The surface this nanobody covers is a largely hydrophobic patch of β-strands, bordered by charged and polar side chains and by the first few residues of the chain. It belongs to a TonB C-terminal domain-containing protein from Stenotrophomonas. All structures and binding outcomes here are computed predictions, not measurements.

Target: MIGETADVEPKPVEKLPHFPRSIWMRSGSSLTCVVVVLDETGRPQEAIVSYPSRMGLTEQEKQVILSVQWTPAQVGGQVRPSLVSMDFEVR

Starting nanobody: EVQLQASGGGLVQAGGSLRLSCAASRSLSEFIELGWYRQAPGKQRELVASILVGVYLSYPDSVKGRFAISRDNAENTVYLQMNSLKPEDTAVYYCNTADFGFQSFWGQGTQVTVSS

The two are predicted to dock like this:
């Protein structure tokens, strides 16, 4: 995955849904970063908070994040599982 | 700086097994991705096993069911168990990690040779 430089990066297939406001309310930070695992078809399989550390996602928050379909990553013209980052900033 | 030391390669008969080890100079919890790659002469480097976000295991079809990636957090070591080895598994095997900033780090390779 990251050890292979992607020729084609994943992109959301449709407009992103409303992100859970509860993530911002619980993080205590102006920035919350979520990493999502995509399979070789671009389907989300797992999501974690990468910043702030030790923060979790509620089941409802996870379902919203995992509902986003992506185009798959490609390396050398072949589809691969990958990671994408979703950053949530509060002004 | 991240340093990775791969070991465990060697010569093995077809049908045999080997376990590769990759010792990391930092805690494995600092990495969002752990992986093993291989490169045979005249071929492009290919992924053979990965752990994503500590839990998602991925293998290409060519090794699925025969290879297993695992880790020991206390020893800061990533493993690749290779079973039912075939001559086409002959390659130099590399371990690779990525941190939460998506910076990639490579170890030196270890040669695996599978005789028919």
């Amino acid at each position: 995955m990251i050890g292979e430089t992607a020729d084609v990066e994943p992109k959301p297939v449709e407009k992103l849904p409303h992100f859970p406001r509860s993530i911002w309310m619980r993080s205590g930070s102006s920035l919350t970063c979520v990493v999502v695992v995509l399979d070789e078809t671009g389907r989300p399989q797992e999501a974690i908070v990468s910043y702030p550390s030790r923060m979790g996602l509620t089941e409802q928050e996870k379902q919203v994040i995992l509902s986003v379909q992506w185009t798959p990553a490609q390396v050398g013209g072949q589809v691969r599982p990958s990671l994408v980052s979703m950053d949530f900033e509060v002004r | 700086e991240v340093q990775l030391q791969a070991s465990g390669g060697g010569l093995v008969q077809a049908g045999g097994s080997l376990r590769l080890s990759c010792a990391a100079s930092r805690s494995l919890s600092e990495f969002i991705e752990l992986g093993w790659y291989r490169q045979a002469p005249g071929k492009q480097r290919e992924l053979v096993a990965s752990i994503l976000v500590g839990v998602y295991l991925s293998y290409p079809d060519s090794v699925k069911g025969r290879f297993a990636i695992s880790r020991d957090n206390a020893e800061n070591t990533v493993y690749l168990q290779m079973n039912s080895l075939k001559p086409e598994d002959t390659a130099v095997y590399y371990c690779n990690t990525a941190d939460f900033g998506f910076q990639s780090f490579w170890g030196q390779g270890t040669q695996v040779t599978v005789s028919s």

Numbering is sequential along each chain and follows no antibody scheme. The binder's CDR2 loop lies across target Val37, Ile48 and Pro81, while CDR1, CDR3 and the framework gather around target Met1 to Glu4. Each mutant is built from, and compared with, the best binder so far, called the incumbent.

The first mutant combines L52V and Y56I in CDR2. Leu52 rests on target Met1, Val37 and Leu83, and Tyr56 on target Val37, Gln45 and Pro81. The thing to know about this pair is that it greatly weakens the predicted interaction. No reliable pose emerges. Shortening two side chains that flank target Val37 may leave it poorly covered.

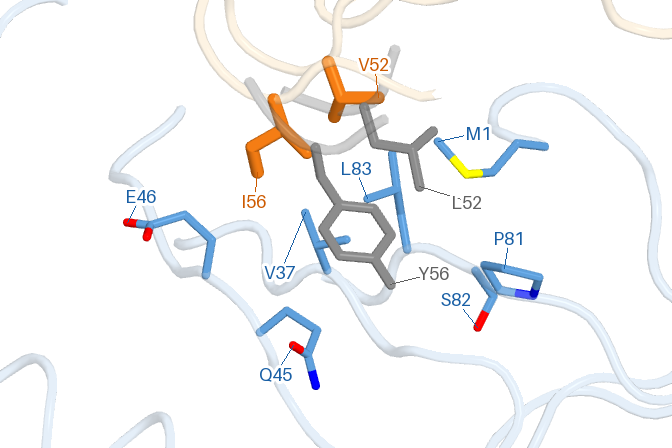
Y56I and L52V near target Val37, Pro81 and Leu83, with old side chains gray, new ones orange and target residues blue. Throughout, dashed lines are the polar contacts of just the one model drawn; the discussion ignores those that don't recur across predictions.

V55S changes a CDR2 valine that leans on target Glu46. Carrying it, the binder is predicted to be about as strong as the incumbent, which stays. The serine only grazes Glu46, and binder Ser50 picks up target Met1. A hydrophobic group beside a carboxylate probably contributes little.

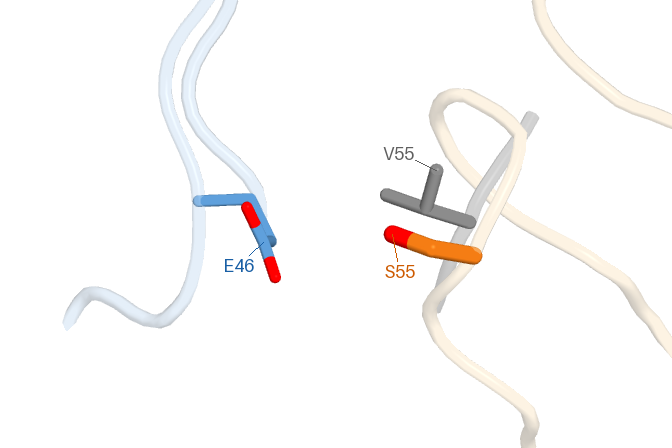
V55S beside target Glu46.

Y56A removes the ring lying on target Val37, Gln45 and Pro81, while S104H replaces a CDR3 serine that skims target Ile2. The model suggests that they leave affinity far lower than before. The binder finds no dependable placement. Loss of the ring is a plausible cause, though the histidine may contribute.

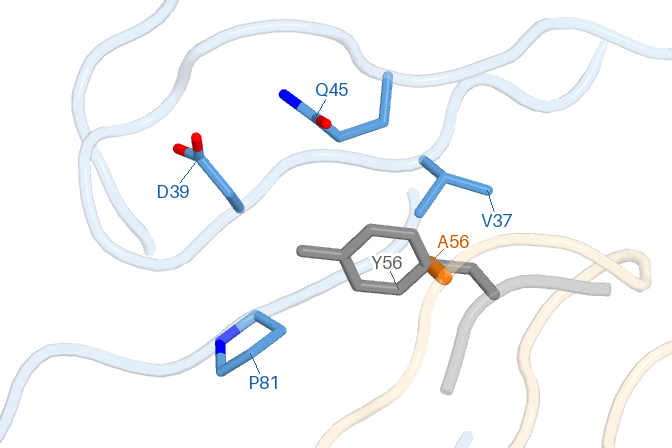
Y56A with target Val37, Asp39, Gln45 and Pro81.

Next come V53L and F100P. In CDR2, Val53 touches target Val37, Glu46 and Ile48; in CDR3, Phe100 touches target Ile48 and Ser50. In their presence, predicted binding appears enhanced, and this mutant becomes the incumbent. Leu53 keeps the valine's partners and adds target Val35, Val36, Ala47 and Leu83, whereas Pro100 hardly reaches Ser50. Binder Tyr56 also gains target Asp39, and binder Phe102 gains target Leu83. The longer leucine probably fills the hydrophobic patch better, although neither mutation is tested alone.

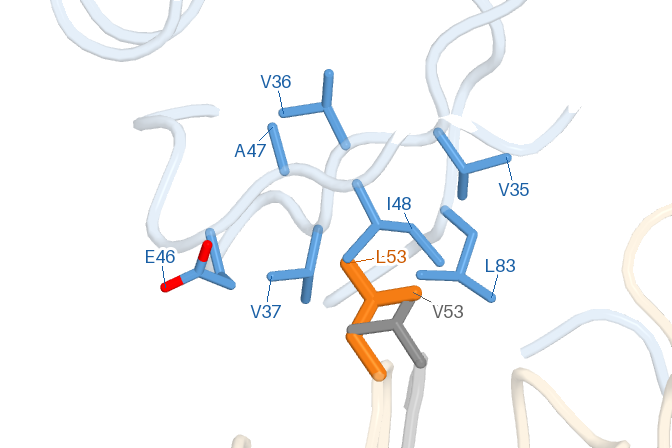
V53L among target Val35, Val37, Ile48 and Leu83.

Y56H alters a tyrosine that now lies against target Val37, Asp39, Gln45 and Pro81 and hydrogen-bonds to Glu40. It would seem from the prediction that the mutation leaves affinity lower. Of those partners, histidine keeps only Val37 and Pro81. A smaller ring apparently cannot span both the hydrophobic patch and its polar rim.

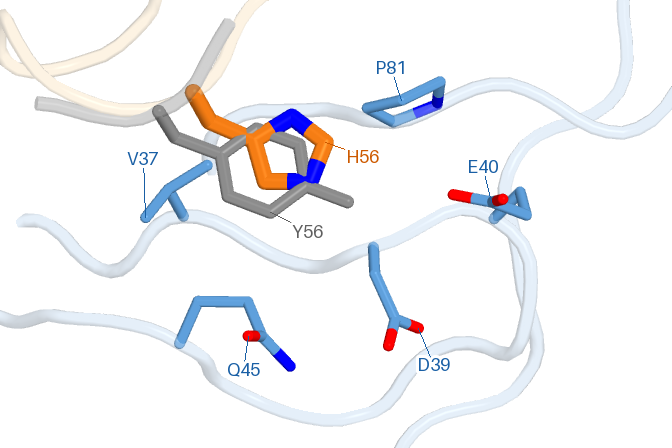
Y56H with target Val37, Asp39, Glu40, Gln45 and Pro81.

L53Q and Y56M change both the leucine on the strands and the tyrosine at the rim. Their computed outcome is a less stable complex. Gln53 retains only target Val37 and Ile48; Met56 preserves the tyrosine's packing but not its bond to target Glu40. New hydrogen bonds to target Met1 and Gln78 do not compensate, perhaps because a polar amide suits the hydrophobic patch poorly.

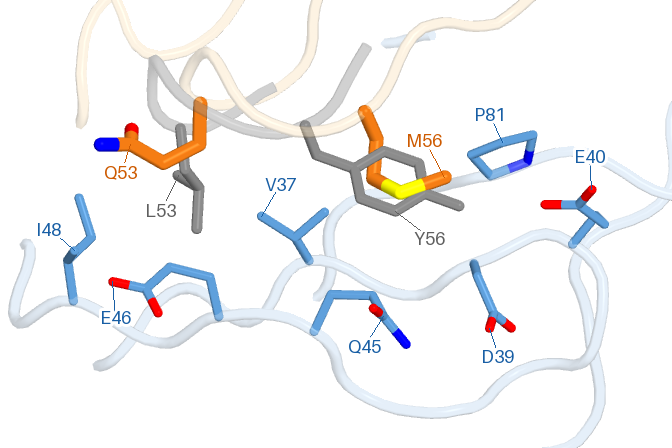
L53Q and Y56M near target Val37, Glu40, Ile48 and Pro81.

S58D replaces a CDR2 serine that sits against target Pro81. The thing to know about S58D is that it strengthens the predicted interaction, so it joins the incumbent. Asp58 keeps Pro81 and forms a salt bridge with target Arg80, while binder Tyr37 gains a hydrogen bond to the backbone of target Met1. Pairing opposite charges without giving up packing is the likely benefit.

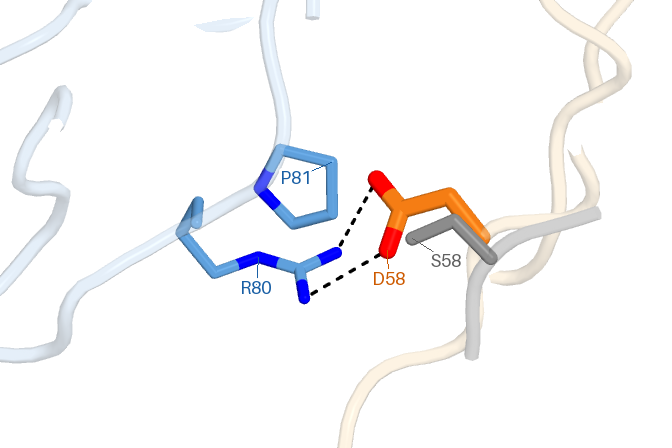
S58D beside target Arg80 and Pro81.

L52F, L53E, P100E and S104D come together. Both leucines contact target Val37 and Leu83, while Pro100 brushes target Val35 and Ser50, and Ser104 brushes Ile2 and Gly3. Carrying all four, the binder is predicted to be much weaker than the incumbent. No credible complex forms. Burying Glu53 among hydrophobic residues, close to target Glu46, would be costly, but the blame cannot be apportioned.

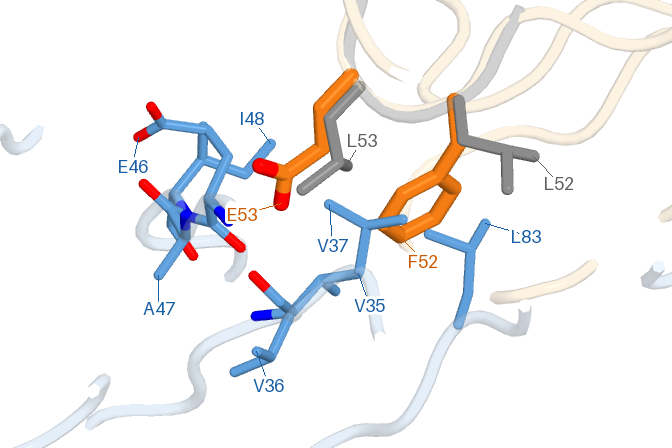
L53E and L52F, overlaid on the incumbent's pose, near target Val35, Val37, Glu46 and Leu83.

Another mutant carries E33D, L53Y, Y56I and Y59K. Glu33 in CDR1 hydrogen-bonds to the backbone of target Met1 and Ile2, Leu53 and Tyr56 flank target Val37, and Tyr59 just reaches target Arg80. The model suggests that this set leaves affinity far lower, and it settles on no pose. Tyr53 may be too bulky, Asp33 too short, or Lys59 repelled by Arg80, and the ring at 56 is gone too.

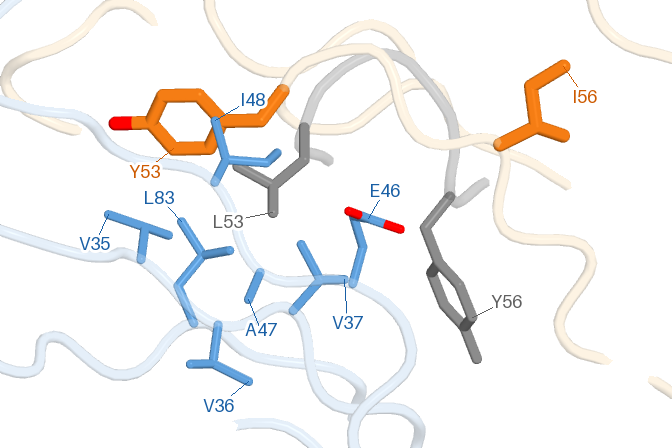
L53Y and Y56I with target Val35, Val37, Ile48 and Leu83.

E33F, L53I, D58Q and S104W alter, respectively, the contacts with the target's N-terminal backbone, its strands, Arg80 and the edge of Ile2. In their presence, predicted binding appears sharply diminished. The placement is uncertain, but the chemistry offers suspects: phenylalanine has no hydrogen-bonding side chain, and glutamine cannot form a salt bridge. Whether isoleucine alone would serve at 53 remains open.

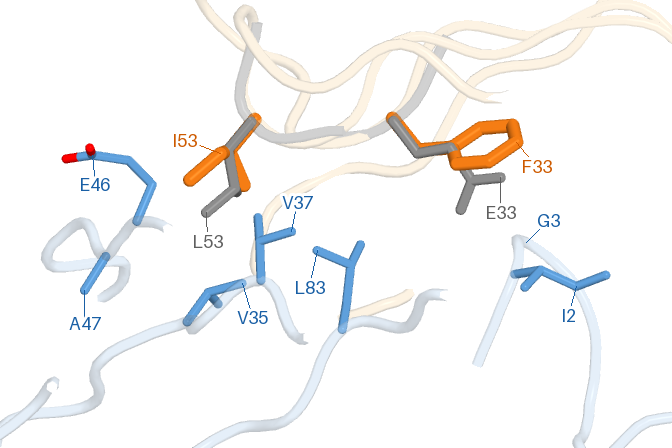
L53I and E33F near target Ile2, Val35, Val37 and Leu83.

I32L, L52P, Y56R and F102Y touch CDR1, CDR2 and CDR3 at once. Ile32 contacts target Ile2 and Leu83, Leu52 and Tyr56 share target Val37, and Phe102 spans target Ile2, Val35 and Leu83 to Ser85. It would seem that they leave predicted affinity much lower. No trustworthy pose results. Proline may distort CDR2, and both arginine and the added hydroxyl bring polarity to hydrophobic contacts.

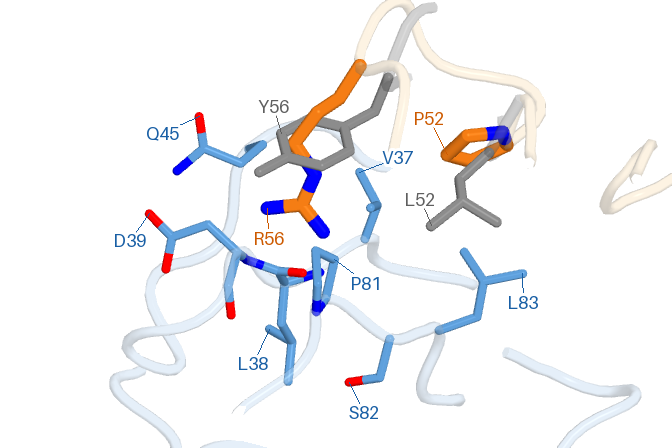
Y56R and L52P, overlaid on the incumbent's pose, near target Val37, Asp39, Pro81 and Leu83.

The same four positions, which together cover target Ile2, Val37, Pro81 and Leu83, now receive I32L, L52Y, Y56S and F102W. The computed outcome is a severely destabilized complex. Again the binder has no well-defined position. Larger rings at 52 and 102 may crowd target Leu83, while serine at 56 would leave a gap.

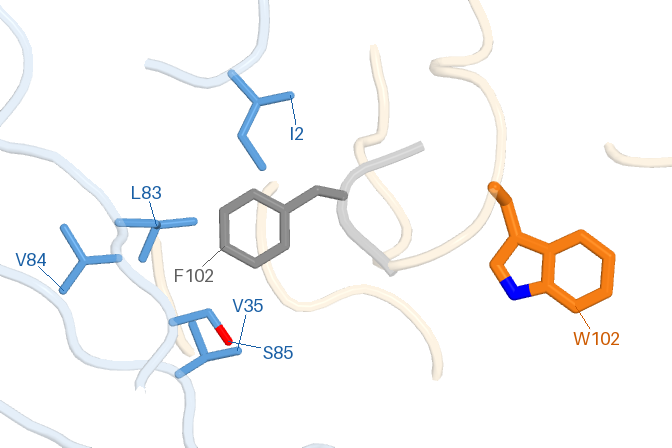
F102W, overlaid on the incumbent's pose, with target Ile2, Val35, Leu83, Val84 and Ser85.

E33P and L53R replace the glutamate bonded to the target's N-terminal backbone and the leucine lying between target Val35, Val37 and Ile48. The thing to know about them is that they greatly weaken the predicted interaction. The model cannot place this binder with confidence. Proline would forfeit the side-chain hydrogen bonding, and arginine would push a charge into hydrophobic surroundings; either might suffice.

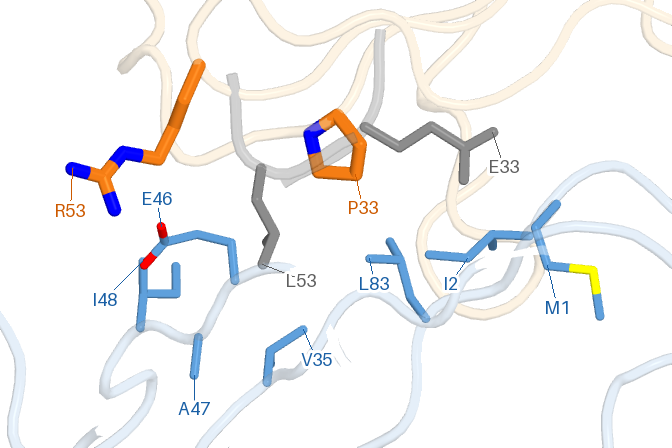
L53R and E33P, overlaid on the incumbent's pose, near target Met1, Ile2, Val35 and Ile48.

L52V and Y56N shorten the leucine on target Val37 and Leu83 and the tyrosine reaching from Pro81 to Glu40. Carrying both, the binder is expected to be far weaker than the incumbent. Val52 touches target Met1 and Val37 but loses Leu83, and Asn56 makes no lasting contact. Binder Val55 and Leu57 take over some of the tyrosine's partners, apparently as poor substitutes for its ring.

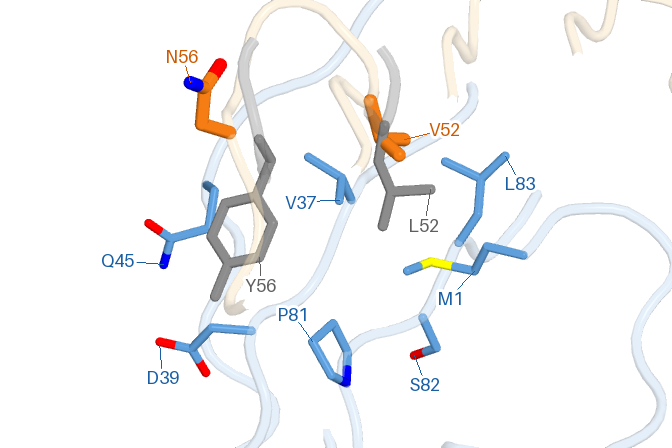
L52V and Y56N with target Met1, Val37, Pro81 and Leu83.

Y56D and Y59L exchange two CDR2 tyrosines, one spread over the target's rim and the other at the fringe of target Arg80. The model suggests that they leave affinity far lower than before. No convincing pose is found. Aspartate is the likelier culprit, since it removes the ring and brings negative charge toward target Asp39 and Glu40.

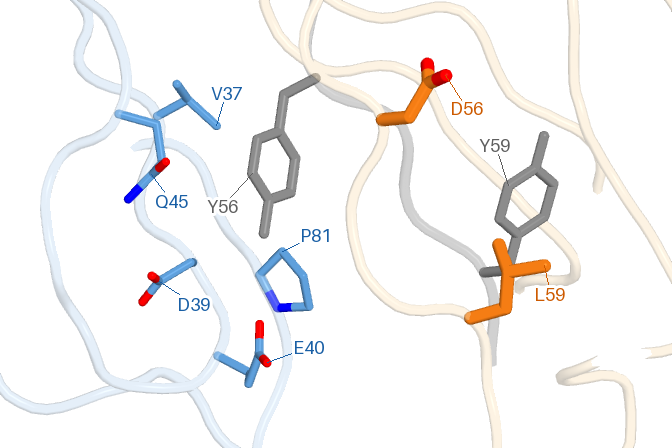
Y56D and Y59L, with target Val37, Asp39, Glu40 and Pro81.

E33Q, G54E, V55S and S104N form the next mutant. Glu33 bonds to the backbone of target Met1 and Ile2, Gly54 has no regular partner, Val55 leans on target Glu46, and Ser104 skims target Ile2 and Gly3. In their presence, predicted binding appears enhanced, and all four pass into the incumbent.

Gln33 and Asn104 each pack against target Ile2 and hydrogen-bond to its backbone. Glu54 touches target Ile48, and the backbones of Glu54 and Ser55 both bond to target Glu46, as does the serine hydroxyl. These gains seem to outweigh the like charges of Glu54 and Glu46 and the lost bonds to target Met1 and Glu40. V55S alone made little difference earlier, so any benefit from it probably depends on its neighbours.

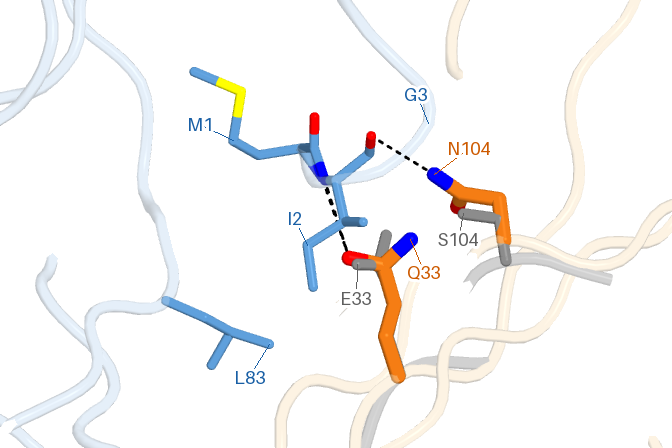
E33Q and S104N near target Met1, Ile2 and Gly3.

I32P, E54R, A98M and Q103R follow. Ile32 contacts target Ile2 and Leu83, Glu54 bonds to target Glu46, Ala98 in CDR3 rests on target Ile2, and Gln103 has no consistent partner. It would seem that they leave predicted affinity lower. Arg54 forms a salt bridge with Glu46, but the hydrogen bonds from binder positions 54 and 55 to Glu46 disappear. Pro32 and Met98 lose Ile2, as does the hydrogen bond from binder Gln33, and Arg103 stays free. One favorable charge pair apparently cannot repay these losses.

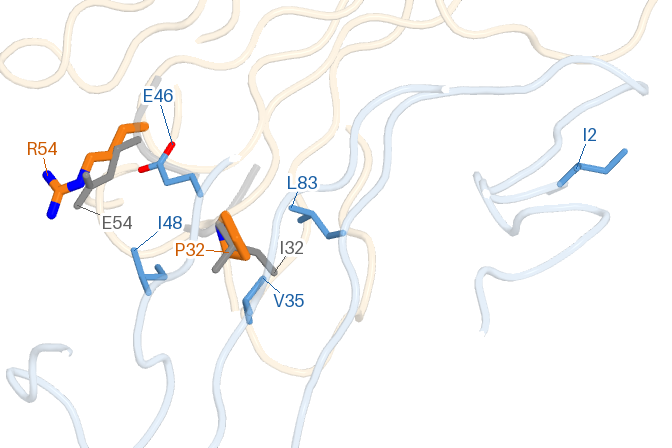
I32P and E54R with target Ile2, Glu46, Ile48 and Leu83.

I32V and A98K change two residues that contact target Ile2, and accompanying G101S and Q103R change two CDR3 residues without steady partners. The computed outcome is a complex of about the same stability, so the incumbent stays. Val32 touches target Val35 and Leu83, Lys98 grazes Leu83, and Ser101 and Arg103 remain unengaged. Binder Trp106 gains target Ile2, but binder Gln33 and Tyr37 lose their hydrogen bonds to the target's backbone. The contacts do not readily explain why this costs so little.

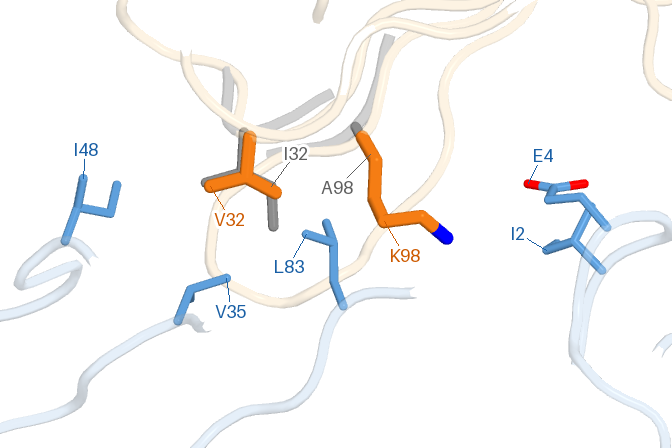
I32V and A98K near target Ile2, Val35 and Leu83.

The best design overall carries E33Q, V53L, G54E, V55S, S58D, F100P and S104N. It is predicted to bind far better than the starting nanobody, with a confidently modelled interface.

Final nanobody: EVQLQASGGGLVQAGGSLRLSCAASRSLSEFIQLGWYRQAPGKQRELVASILLESYLDYPDSVKGRFAISRDNAENTVYLQMNSLKPEDTAVYYCNTADPGFQNFWGQGTQVTVSS

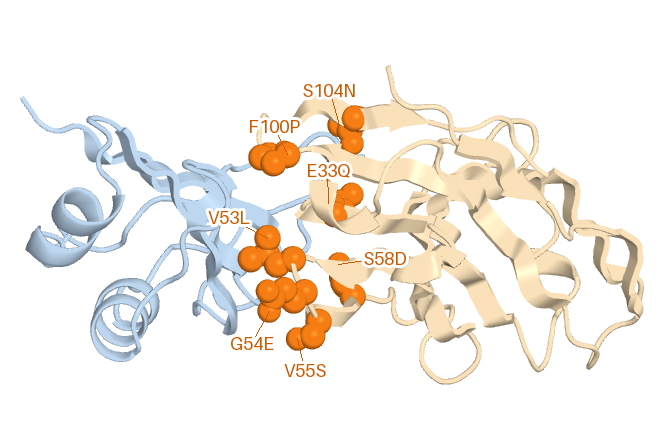
The final complex, with the target pale blue, the binder pale orange and side chains that differ from the start as orange spheres.

The predictions favor a binder that covers target Val35, Val37, Ile48 and Leu83 with well-fitted hydrophobic side chains: leucines at 52 and 53 and phenylalanine at 102. They favor tyrosine at 56, reaching from target Val37 and Pro81 to the polar rim, and aspartate at 58, facing target Arg80. Around this core they favor hydrogen bonding, from binder positions 54 and 55 to target Glu46 and from amides at 33 and 104 to the backbone of target Ile2, although these features arrive together and the bond from 33 seems dispensable.

They argue against replacing Tyr56, putting polar, charged or bulky residues at 53, resizing Leu52, or accepting a salt bridge at the expense of hydrogen bonds and packing. Most of these warnings come from combined mutations. The clearest evidence from single mutations supports keeping tyrosine at 56 and placing a negative charge at 58.